# Designing a minibinder against ribonuclease VapC

An arginine on one helix of the target, ribonuclease VapC from Halococcus, is the landmark of this site. The starting design, a 78-residue minibinder, surrounds it with hydrogen bonds, a salt bridge and nonpolar side chains.

Target sequence: MICIDSNVWIYYLDATTPEHDRVRAPMRSALAERSVFVNAVVPLEVTHYLTKRRTGDESFVERFIGLETLTVEALDLNAVRRAHELLTEHPHLGIGGRDASLVAAMERRGVDDLWTHDTGLKRLGERLEWLVVTDPVEDS

Starting binder: QSKREEFLEELRRVQAAINAGEAENFDFRRAAARELAELSDAIDDEDLDDHLLFFLSARGNPEAFQEEHRELIEYAEA

Folding the sequences together gives this model.
């Protein structure tokens, strides 16, 4: 199971982004081979982006939310408390509450593989031995 | 010889196997998804990318896989 961050989703779904050509092949390979894990923040961010980028295409947004391969972890207060601990334990990495909430969800479910282009999350992967971070924009 | 023609040939081969009842087999669905994903790498078509997203995401469900493949091959042959 692989966790795919909002930035990677957006680069894949929006062909006008400079990063799109770098993530196309890695993303298709991952979707063909692995099921996908996210917390609720990721589809919230992606659907907000799609509302602006694909104005009036409600069918596509609903189909994205309903993807068969997608496991969506709820953002509850225990996840919030764990995210706060991660932020406190790792100051100065440039990670925010949403980044920490995603990693907290991964930790809870034992999902170790994260795809992101976020520098702060890549730095967190160097601190947490269980967290394997791949940047499909740079590693493609 | 074109990469789009290779992709179409694979789509037709997969559709024939679906028509023969192979979609119930998870190993078939996984292999088909892998091959079509690889062949699509050389095709620069934004609308195809949307169809591929839904098709590849459906590989765990035989009914969804057949429906998404039908939409994918219909688009690609148009």
């Amino acid at each position: 199971m692989i966790c795919i961050d909002s930035n990677v989703w957006i680069y894949y779904l929006d062909a006008t982004t400079p990063e799109h050509d770098r993530v196309r092949a890695p993303m298709r390979s991952a979707l063909a081979e692995r099921s996908v894990f996210v917390n609720a923040v990721v589809p919230l961010e992606v659907t907000h982006y799609l509302t602006k980028r694909r104005t009036g295409d409600e069918s596509f947004v609903e189909r994205f939310i309903g993807l068969e391969t997608l496991t969506v972890e709820a953002l509850d207060l225990n996840a919030v408390r764990r995210a706060h601990e991660l932020l406190t334990e790792h100051p100065h990495l440039g990670i925010g509450g949403r980044d920490a909430s995603l990693v907290a969800a991964m930790e809870r479910r034992g999902v170790d593989d994260l795809w992101t282009h976020d520098t702060g999350l890549k730095r967190l992967g160097e601190r947490l031995e269980w967290l394997v971070v791949t940047d499909p924009v740079e590693d493609s | 010889q074109s990469k789009r023609e290779e992709f179409l040939e694979e789509l037709r081969r997969v559709q024939a196997a679906i028509n023969a009842g192979e979609a119930e087999n998870f190993d078939f669905r996984r292999a088909a998804a892998r091959e079509l994903a690889e062949l699509s790498d050389a095709i620069d078509d934004e609308d195809l990318d949307d169809h591929l997203l839904f098709f590849l995401s459906a590989r765990g469900n035989p009914e969804a896989f057949q429906e998404e493949h039908r939409e994918l091959i219909e688009y690609a042959e148009a």

That arginine is the target's Arg28, and its neighbours include Arg24 and a hydrophobic patch around Tyr12, Leu31, Phe60 and Leu67. The binder approaches mainly with its second and third helices. Every structure and binding effect described here is a computed prediction, not a measurement. Each design makes substitutions in the running best, initially the starting binder, and is compared with it.

## Design 1: p.Asp41Asn, p.Leu52Val, p.Leu53Phe

Binder Asp41, in helix 2, rests on target Ala25. In helix 3, Leu52 lies against target Arg28, and Leu53 against target Tyr12 and Leu67. The design is a better predicted binder and becomes the running best, carrying all three substitutions forward.

Phe53 keeps the leucine's partners and also reaches target Trp9, Leu13, Leu31, Phe60 and Phe64. Asn41 adds a backbone hydrogen bond with target Arg24, Val52 stays on Arg28, and binder Ser57 loses contact with target Thr69. Fuller burial of the hydrophobic patch is the likeliest explanation, though no substitution is tested alone.

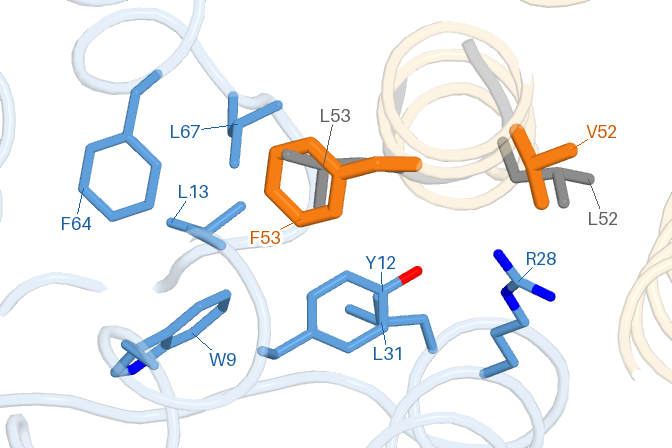
p.Leu53Phe and p.Leu52Val near target Trp9, Tyr12, Arg28 and Leu31, with old side chains gray, new ones orange and target residues blue. Here and below, any dashes link polar atoms that lie close in one sampled model; the description keeps to bonds found in a majority of the models.

## Design 2: p.Phe53Glu, p.Leu56Gln

Binder Phe53 fills the hydrophobic pocket, while Leu56 covers target Arg28 and Leu31 beside it. Predicted binding is far weaker, and no reliable complex emerges. Both replacements are polar, and burying a glutamate would strip water from a charge without offering it a partner.

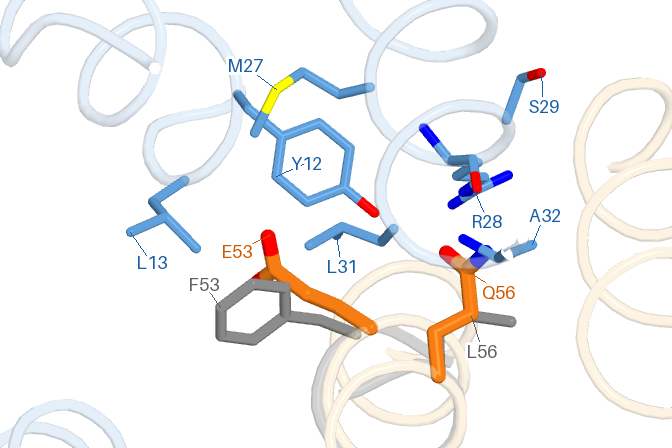
p.Phe53Glu and p.Leu56Gln laid onto the earlier design's pose, near target Tyr12, Arg28 and Leu31.

## Design 3: p.Ala33Leu, p.Asn41His

In helix 2, binder Ala33 touches target Ala32, and Asn41 meets target Arg24 and Ala25. The pair is expected to hurt greatly. Both new residues keep the old contacts, and binder Arg59 merely trades a hydrogen bond to target Leu31 for one to Ser35. These contacts do not explain the drop.

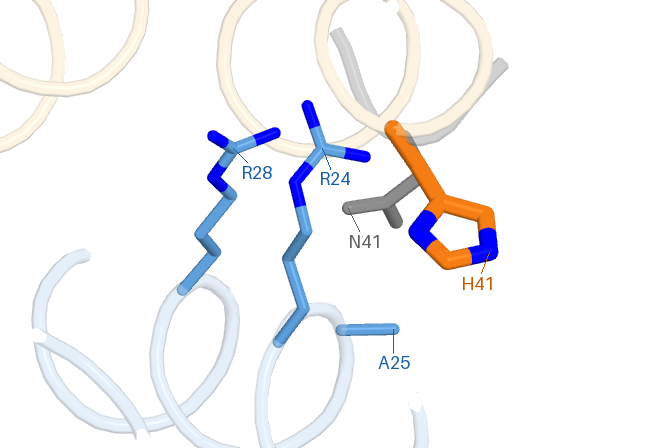
p.Asn41His beside target Arg24, Ala25 and Arg28.

## Design 4: p.Asn41Gln, p.Phe54Gln, p.Asn61His

Binder Asn41 sits by target Arg24 and Ala25, Phe54 lies on target Phe60, Arg63 and Leu67, and the loop residue Asn61 hydrogen-bonds to target Glu68. This is a much poorer predicted binder, with no dependable placement. Losing the ring at 54 may matter most, since glutamine covers a nonpolar surface poorly.

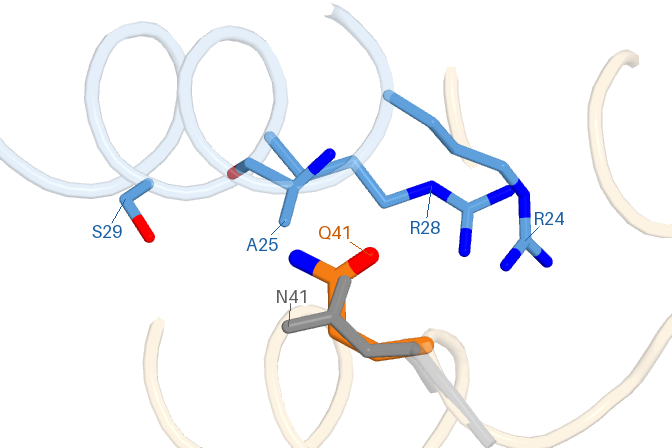
p.Asn41Gln near target Arg24, Ala25, Arg28 and Ser29.

## Design 5: p.Arg34Gln, p.Phe53Tyr, p.Asn61Glu

Binder Arg34 forms a salt bridge with target Glu33, Phe53 occupies the pocket, and Asn61 bonds to target Glu68. Predicted binding weakens sharply.

Gln34 still touches Glu33 but cannot pair charges with it. Tyr53 loses target Trp9 and Leu67, perhaps because its hydroxyl fits the nonpolar pocket badly. Glu61 brings a negative charge close to target Glu68. Any of these could contribute.

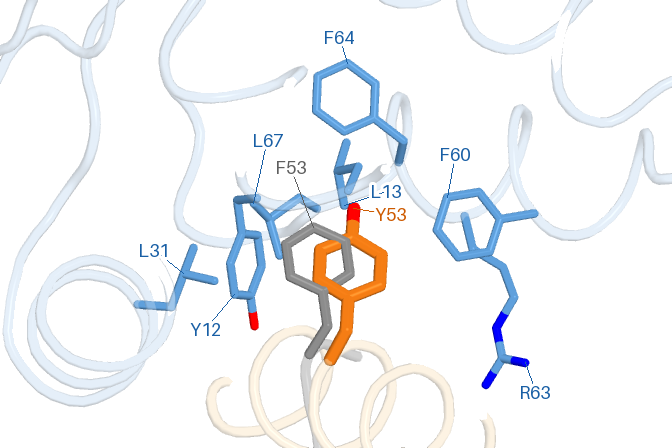
p.Phe53Tyr among target Tyr12, Leu13, Leu31, Phe60 and Phe64.

## Design 6: p.Ile43Phe, p.Val52His, p.Asn61Gly

The binder's loop residue Ile43 makes a backbone hydrogen bond with target Arg24, Val52 leans on target Arg28, and Asn61 contacts target Glu68. The result is a far poorer predicted binder whose position is uncertain. Rings at 43 and 52 might crowd the arginines, while glycine removes the side chain that meets Glu68.

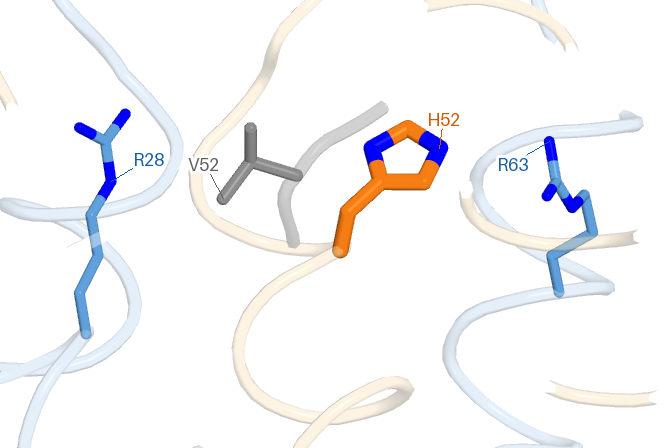
p.Val52His laid onto the earlier design's pose, with target Arg28 and Arg63.

## Design 7: p.Asp44Ala, p.Asp50Tyr, p.Phe53His

Binder Asp44 has no lasting target contact. Asp50 pairs with target Arg54 and touches Phe60, and Phe53 sits in the pocket. Together the substitutions are expected to hurt badly, and no convincing complex forms. Tyrosine cannot preserve the salt bridge, and histidine, although aromatic, probably brings too much polarity into the pocket.

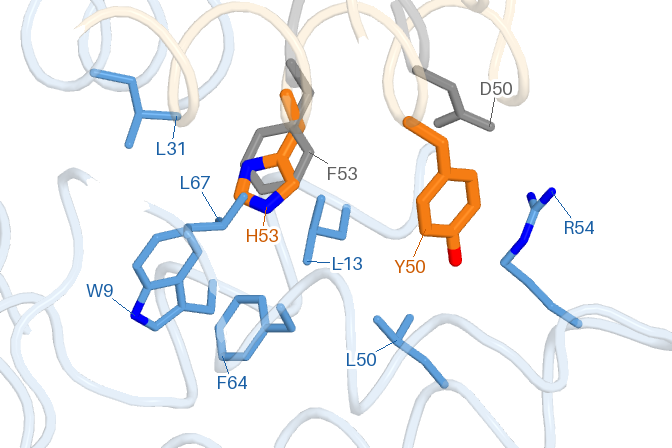
p.Phe53His and p.Asp50Tyr near target Trp9, Leu31, Arg54 and Phe64.

## Design 8: p.Phe53Val, p.Asn61Lys

Binder Phe53 spans the pocket from target Trp9 to Leu67, and Asn61 hydrogen-bonds to target Glu68. Predicted binding is much weaker.

Val53 reaches only target Tyr12 and Leu31, and Lys61 touches Glu68 without forming a salt bridge. New contacts from binder Asp49 to target Tyr12 and His20 do not compensate. The pocket appears to need size as well as hydrophobicity.

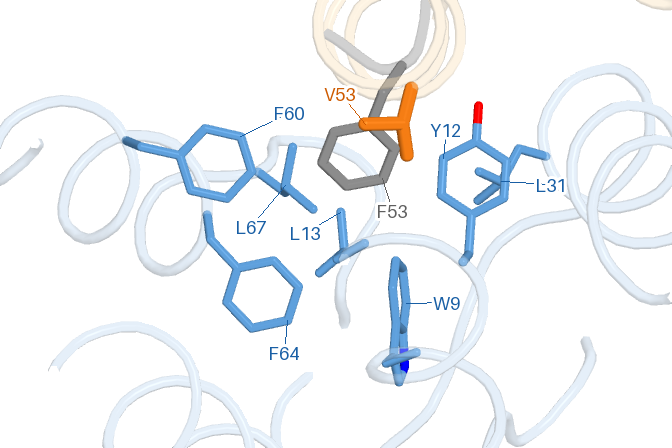
p.Phe53Val among target Trp9, Tyr12, Leu31, Phe60 and Phe64.

## Design 9: p.Ser40Leu, p.Val52Pro, p.Arg59Ala

Binder Ser40 hydrogen-bonds to target Arg28, which Val52 also touches. Arg59, in the loop after helix 3, bonds to the target backbone at Leu31, Ala32 and Arg34. A large loss in predicted binding follows, with no trustworthy pose. Leucine and alanine offer no side-chain hydrogen bonds, and proline probably distorts helix 3.

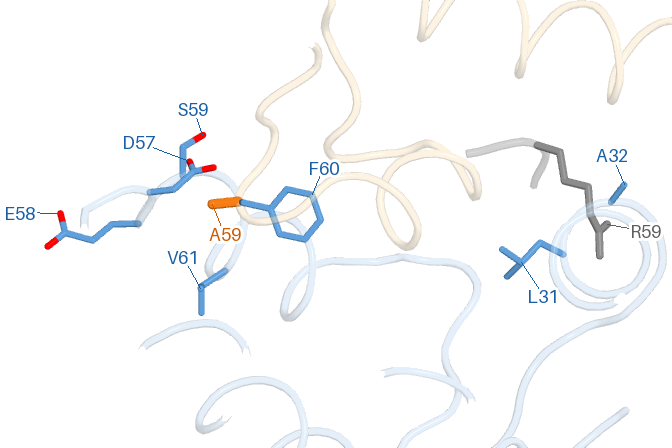
p.Arg59Ala laid onto the earlier design's pose, with target Leu31, Ala32 and Phe60.

## Design 10: p.Ala33Leu, p.Ser57Ala, p.Glu74Asp

Binder Ala33 touches target Ala32, Ser57 touches target Leu67, and Glu74 in helix 4 has no steady partner. Predicted binding is essentially unchanged, so the running best stands.

Leu33 and Ala57 keep the same partners, and Asp74 stays off the interface. The serine hydroxyl seems dispensable. Because Leu33 is tolerated here, His41 becomes the likelier cause of the drop in design 3.

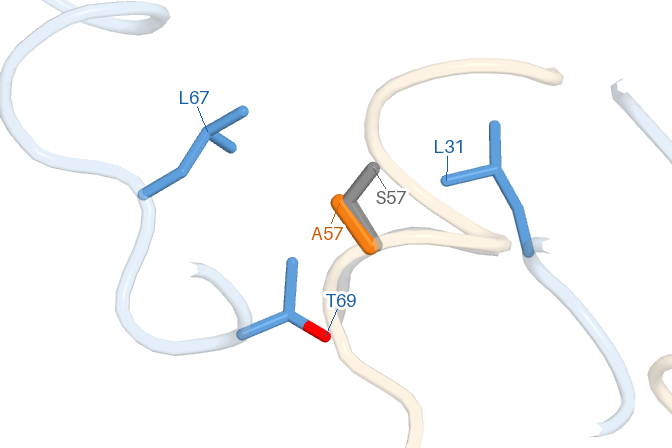
p.Ser57Ala near target Leu31, Leu67 and Thr69.

## Design 11: p.Ala33Leu, p.Ala64Val

Binder Ala33 lies against target Ala32, whereas Ala64 in helix 4 makes no regular target contact. These substitutions are expected to help, and both pass into the new running best.

Leu33 stays on Ala32, and Val64 now reaches target Glu68. Binder Ser57 regains its backbone hydrogen bond with target Thr69, although Asn61 loses its bond to Glu68 and both Leu56 and Arg59 let go of target Leu31. Val64 may extend the packed edge of the interface, but its effect is not isolated from that of Leu33.

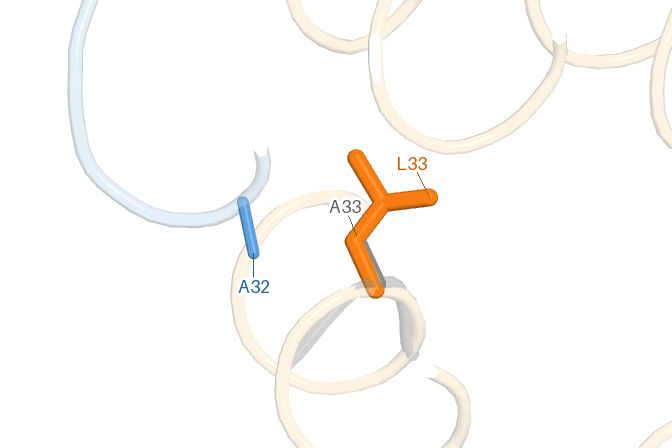
p.Ala33Leu beside target Ala32.

## Design 12: p.Phe54Met, p.Ala58Asn

Binder Phe54 covers target Phe60, Arg63 and Leu67, while Ala58 in the loop has no stable contact. The design is a far poorer predicted binder.

Met54 keeps Phe60 and Arg63 but loses Leu67. Asn58 gains a hydrogen bond to the backbone of target Glu68, and binder Glu71 a salt bridge to Arg63. These exposed polar contacts may be worth less than the packing of a flat, rigid ring.

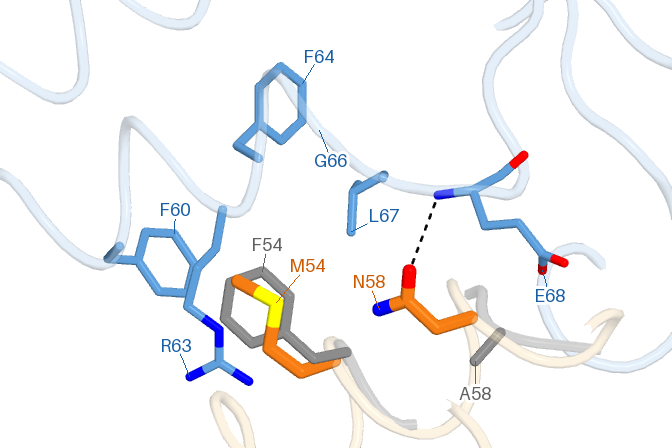
p.Phe54Met and p.Ala58Asn near target Phe60, Arg63, Leu67 and Glu68.

## Design 13: p.Arg30Asn, p.Asp49Glu, p.Ala58Arg

Binder Arg30 only grazes target Ala32 and Glu33, Asp49 forms salt bridges with target Arg24 and Arg28, and Ala58 has no consistent partner. Predicted binding falls steeply, leaving no credible docking arrangement. Glutamate preserves the charge at 49 and the other positions contribute little contact, so the cause is unclear.

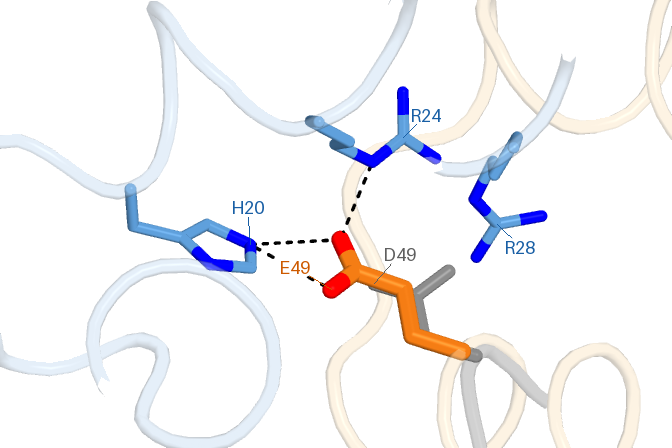
p.Asp49Glu near target His20, Arg24 and Arg28.

## Design 14: p.Asp49Glu, p.Arg59Tyr, p.Glu68Gln

Binder Asp49 pairs with target Arg24 and Arg28, Arg59 hydrogen-bonds to target Ser35 and the backbone of Ala32, and binder Glu68 pairs with target Arg63. Predicted binding is weaker.

Glu49 retains both salt bridges, so glutamate can fit here. Tyr59 rests on target Arg34 and Ser35 without the arginine's hydrogen bonds. Gln68 keeps only a hydrogen bond to Arg63, though binder Glu71 picks up a salt bridge there. The lost bonds at 59 are a plausible cause.

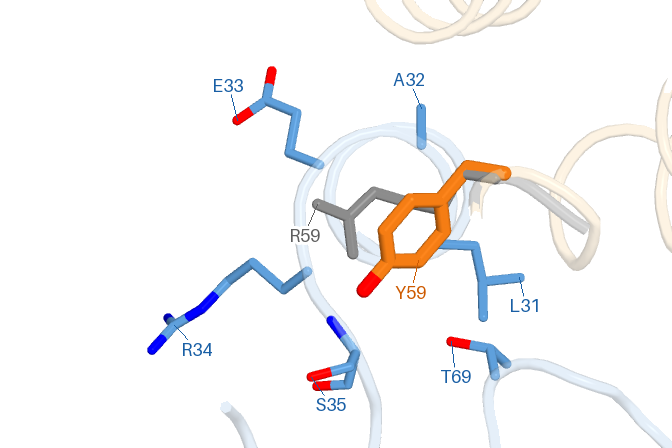
p.Arg59Tyr near target Ala32, Arg34 and Ser35.

## Design 15: p.Gln1Met, p.Ser57Gly

Binder Gln1 has no steady target contact. Ser57 touches target Leu67 and bonds backbone to backbone with Thr69. The design is a comparable predicted binder and is not carried forward.

Met1 remains off the interface. Gly57 loses Leu67 but makes backbone hydrogen bonds with target Glu68 and Thr69. Together with the alanine of design 10, this suggests that the side chain at 57 contributes little.

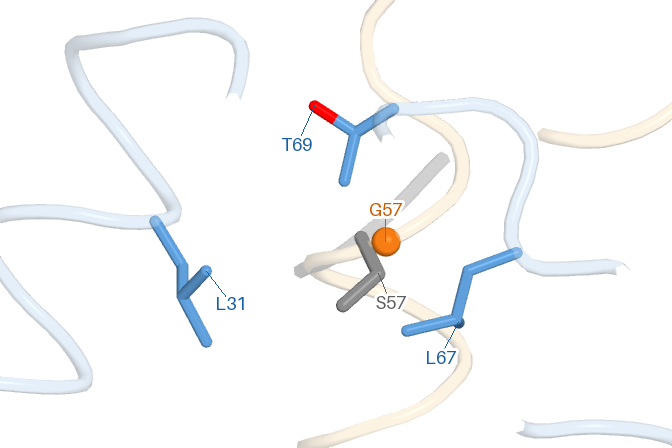
p.Ser57Gly near target Leu31, Leu67 and Thr69.

## Design 16: p.Ala37Glu, p.Ser40Lys

Binder Ala37 sits against target Arg28, and Ser40 hydrogen-bonds to it. The substitutions are expected to hurt severely, and the binder finds no well-defined position. Both long side chains probably crowd a close approach between helices, and lysine would also put positive charge beside the arginine.

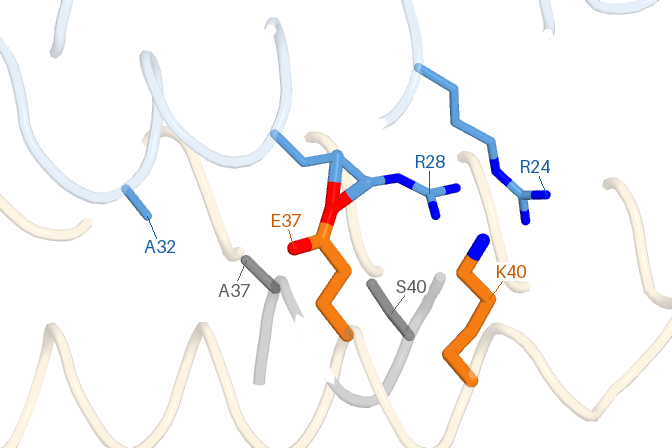
p.Ser40Lys and p.Ala37Glu near target Arg24, Arg28 and Ala32.

## Design 17: p.Phe54Glu, p.Ala58Tyr, p.Arg59Gly

Binder Phe54 lies on target Phe60, Arg63 and Leu67, Ala58 has no fixed partner, and Arg59 bonds to target Ala32 and Ser35. Predicted binding is far weaker, with no reliable pose. Removing the aromatic ring and the arginine together probably undoes both hydrophobic packing and polar anchoring.

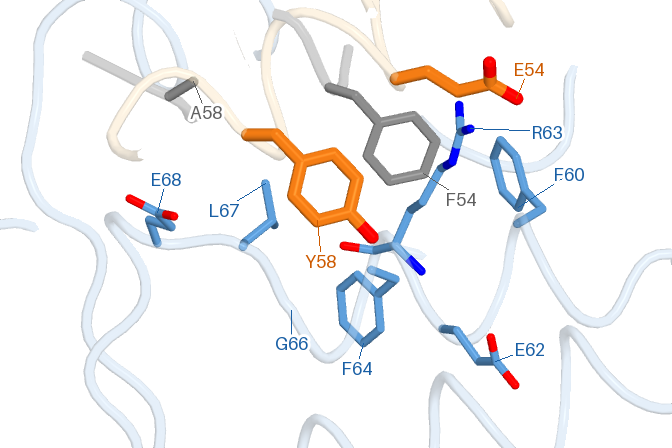
p.Phe54Glu and p.Ala58Tyr near target Phe60, Arg63, Leu67 and Glu68.

## What this target wants from a binder

Design 11 is the best overall, a far better predicted binder than the start, with a confidently modelled interface. It carries p.Ala33Leu, p.Asp41Asn, p.Leu52Val, p.Leu53Phe and p.Ala64Val.

Final binder: QSKREEFLEELRRVQAAINAGEAENFDFRRAALRELAELSNAIDDEDLDDHVFFFLSARGNPEVFQEEHRELIEYAEA

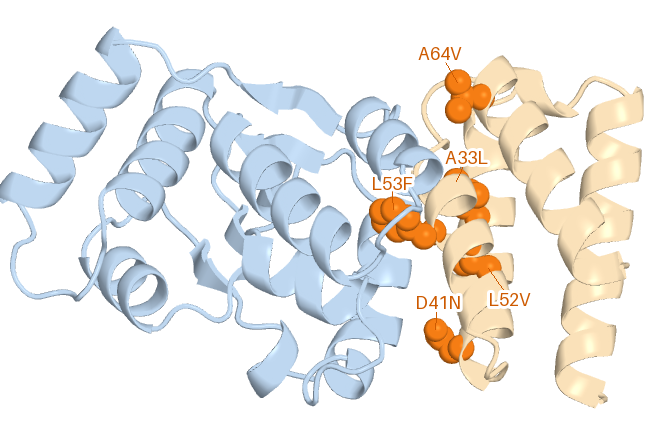
The final complex, with the target pale blue, the binder pale orange and side chains that differ from the start as orange spheres.

Because substitutions come in groups, advice on single positions is inference. The predictions favor phenylalanines at binder positions 53 and 54, one filling the pocket lined by target Trp9, Tyr12, Leu31 and Phe64, the other covering target Phe60, Arg63 and Leu67.

Around target Arg24 and Arg28, they favor small residues at binder 37 and 40, asparagine at 41, an acid at 49 and aliphatic side chains at 52 and 56. At the rim, they favor binder Arg59 for hydrogen bonding, Val64 for packing, and the salt bridges from binder Arg34, Asp50 and Glu68 to target Glu33, Arg54 and Arg63, respectively. Binder position 33 accepts alanine or leucine, and 57 accepts serine, alanine or glycine.

The predictions argue against smaller or more polar residues at 53 and 54, bulk or positive charge beside target Arg28, proline within helix 3, and removing the binder's Arg59.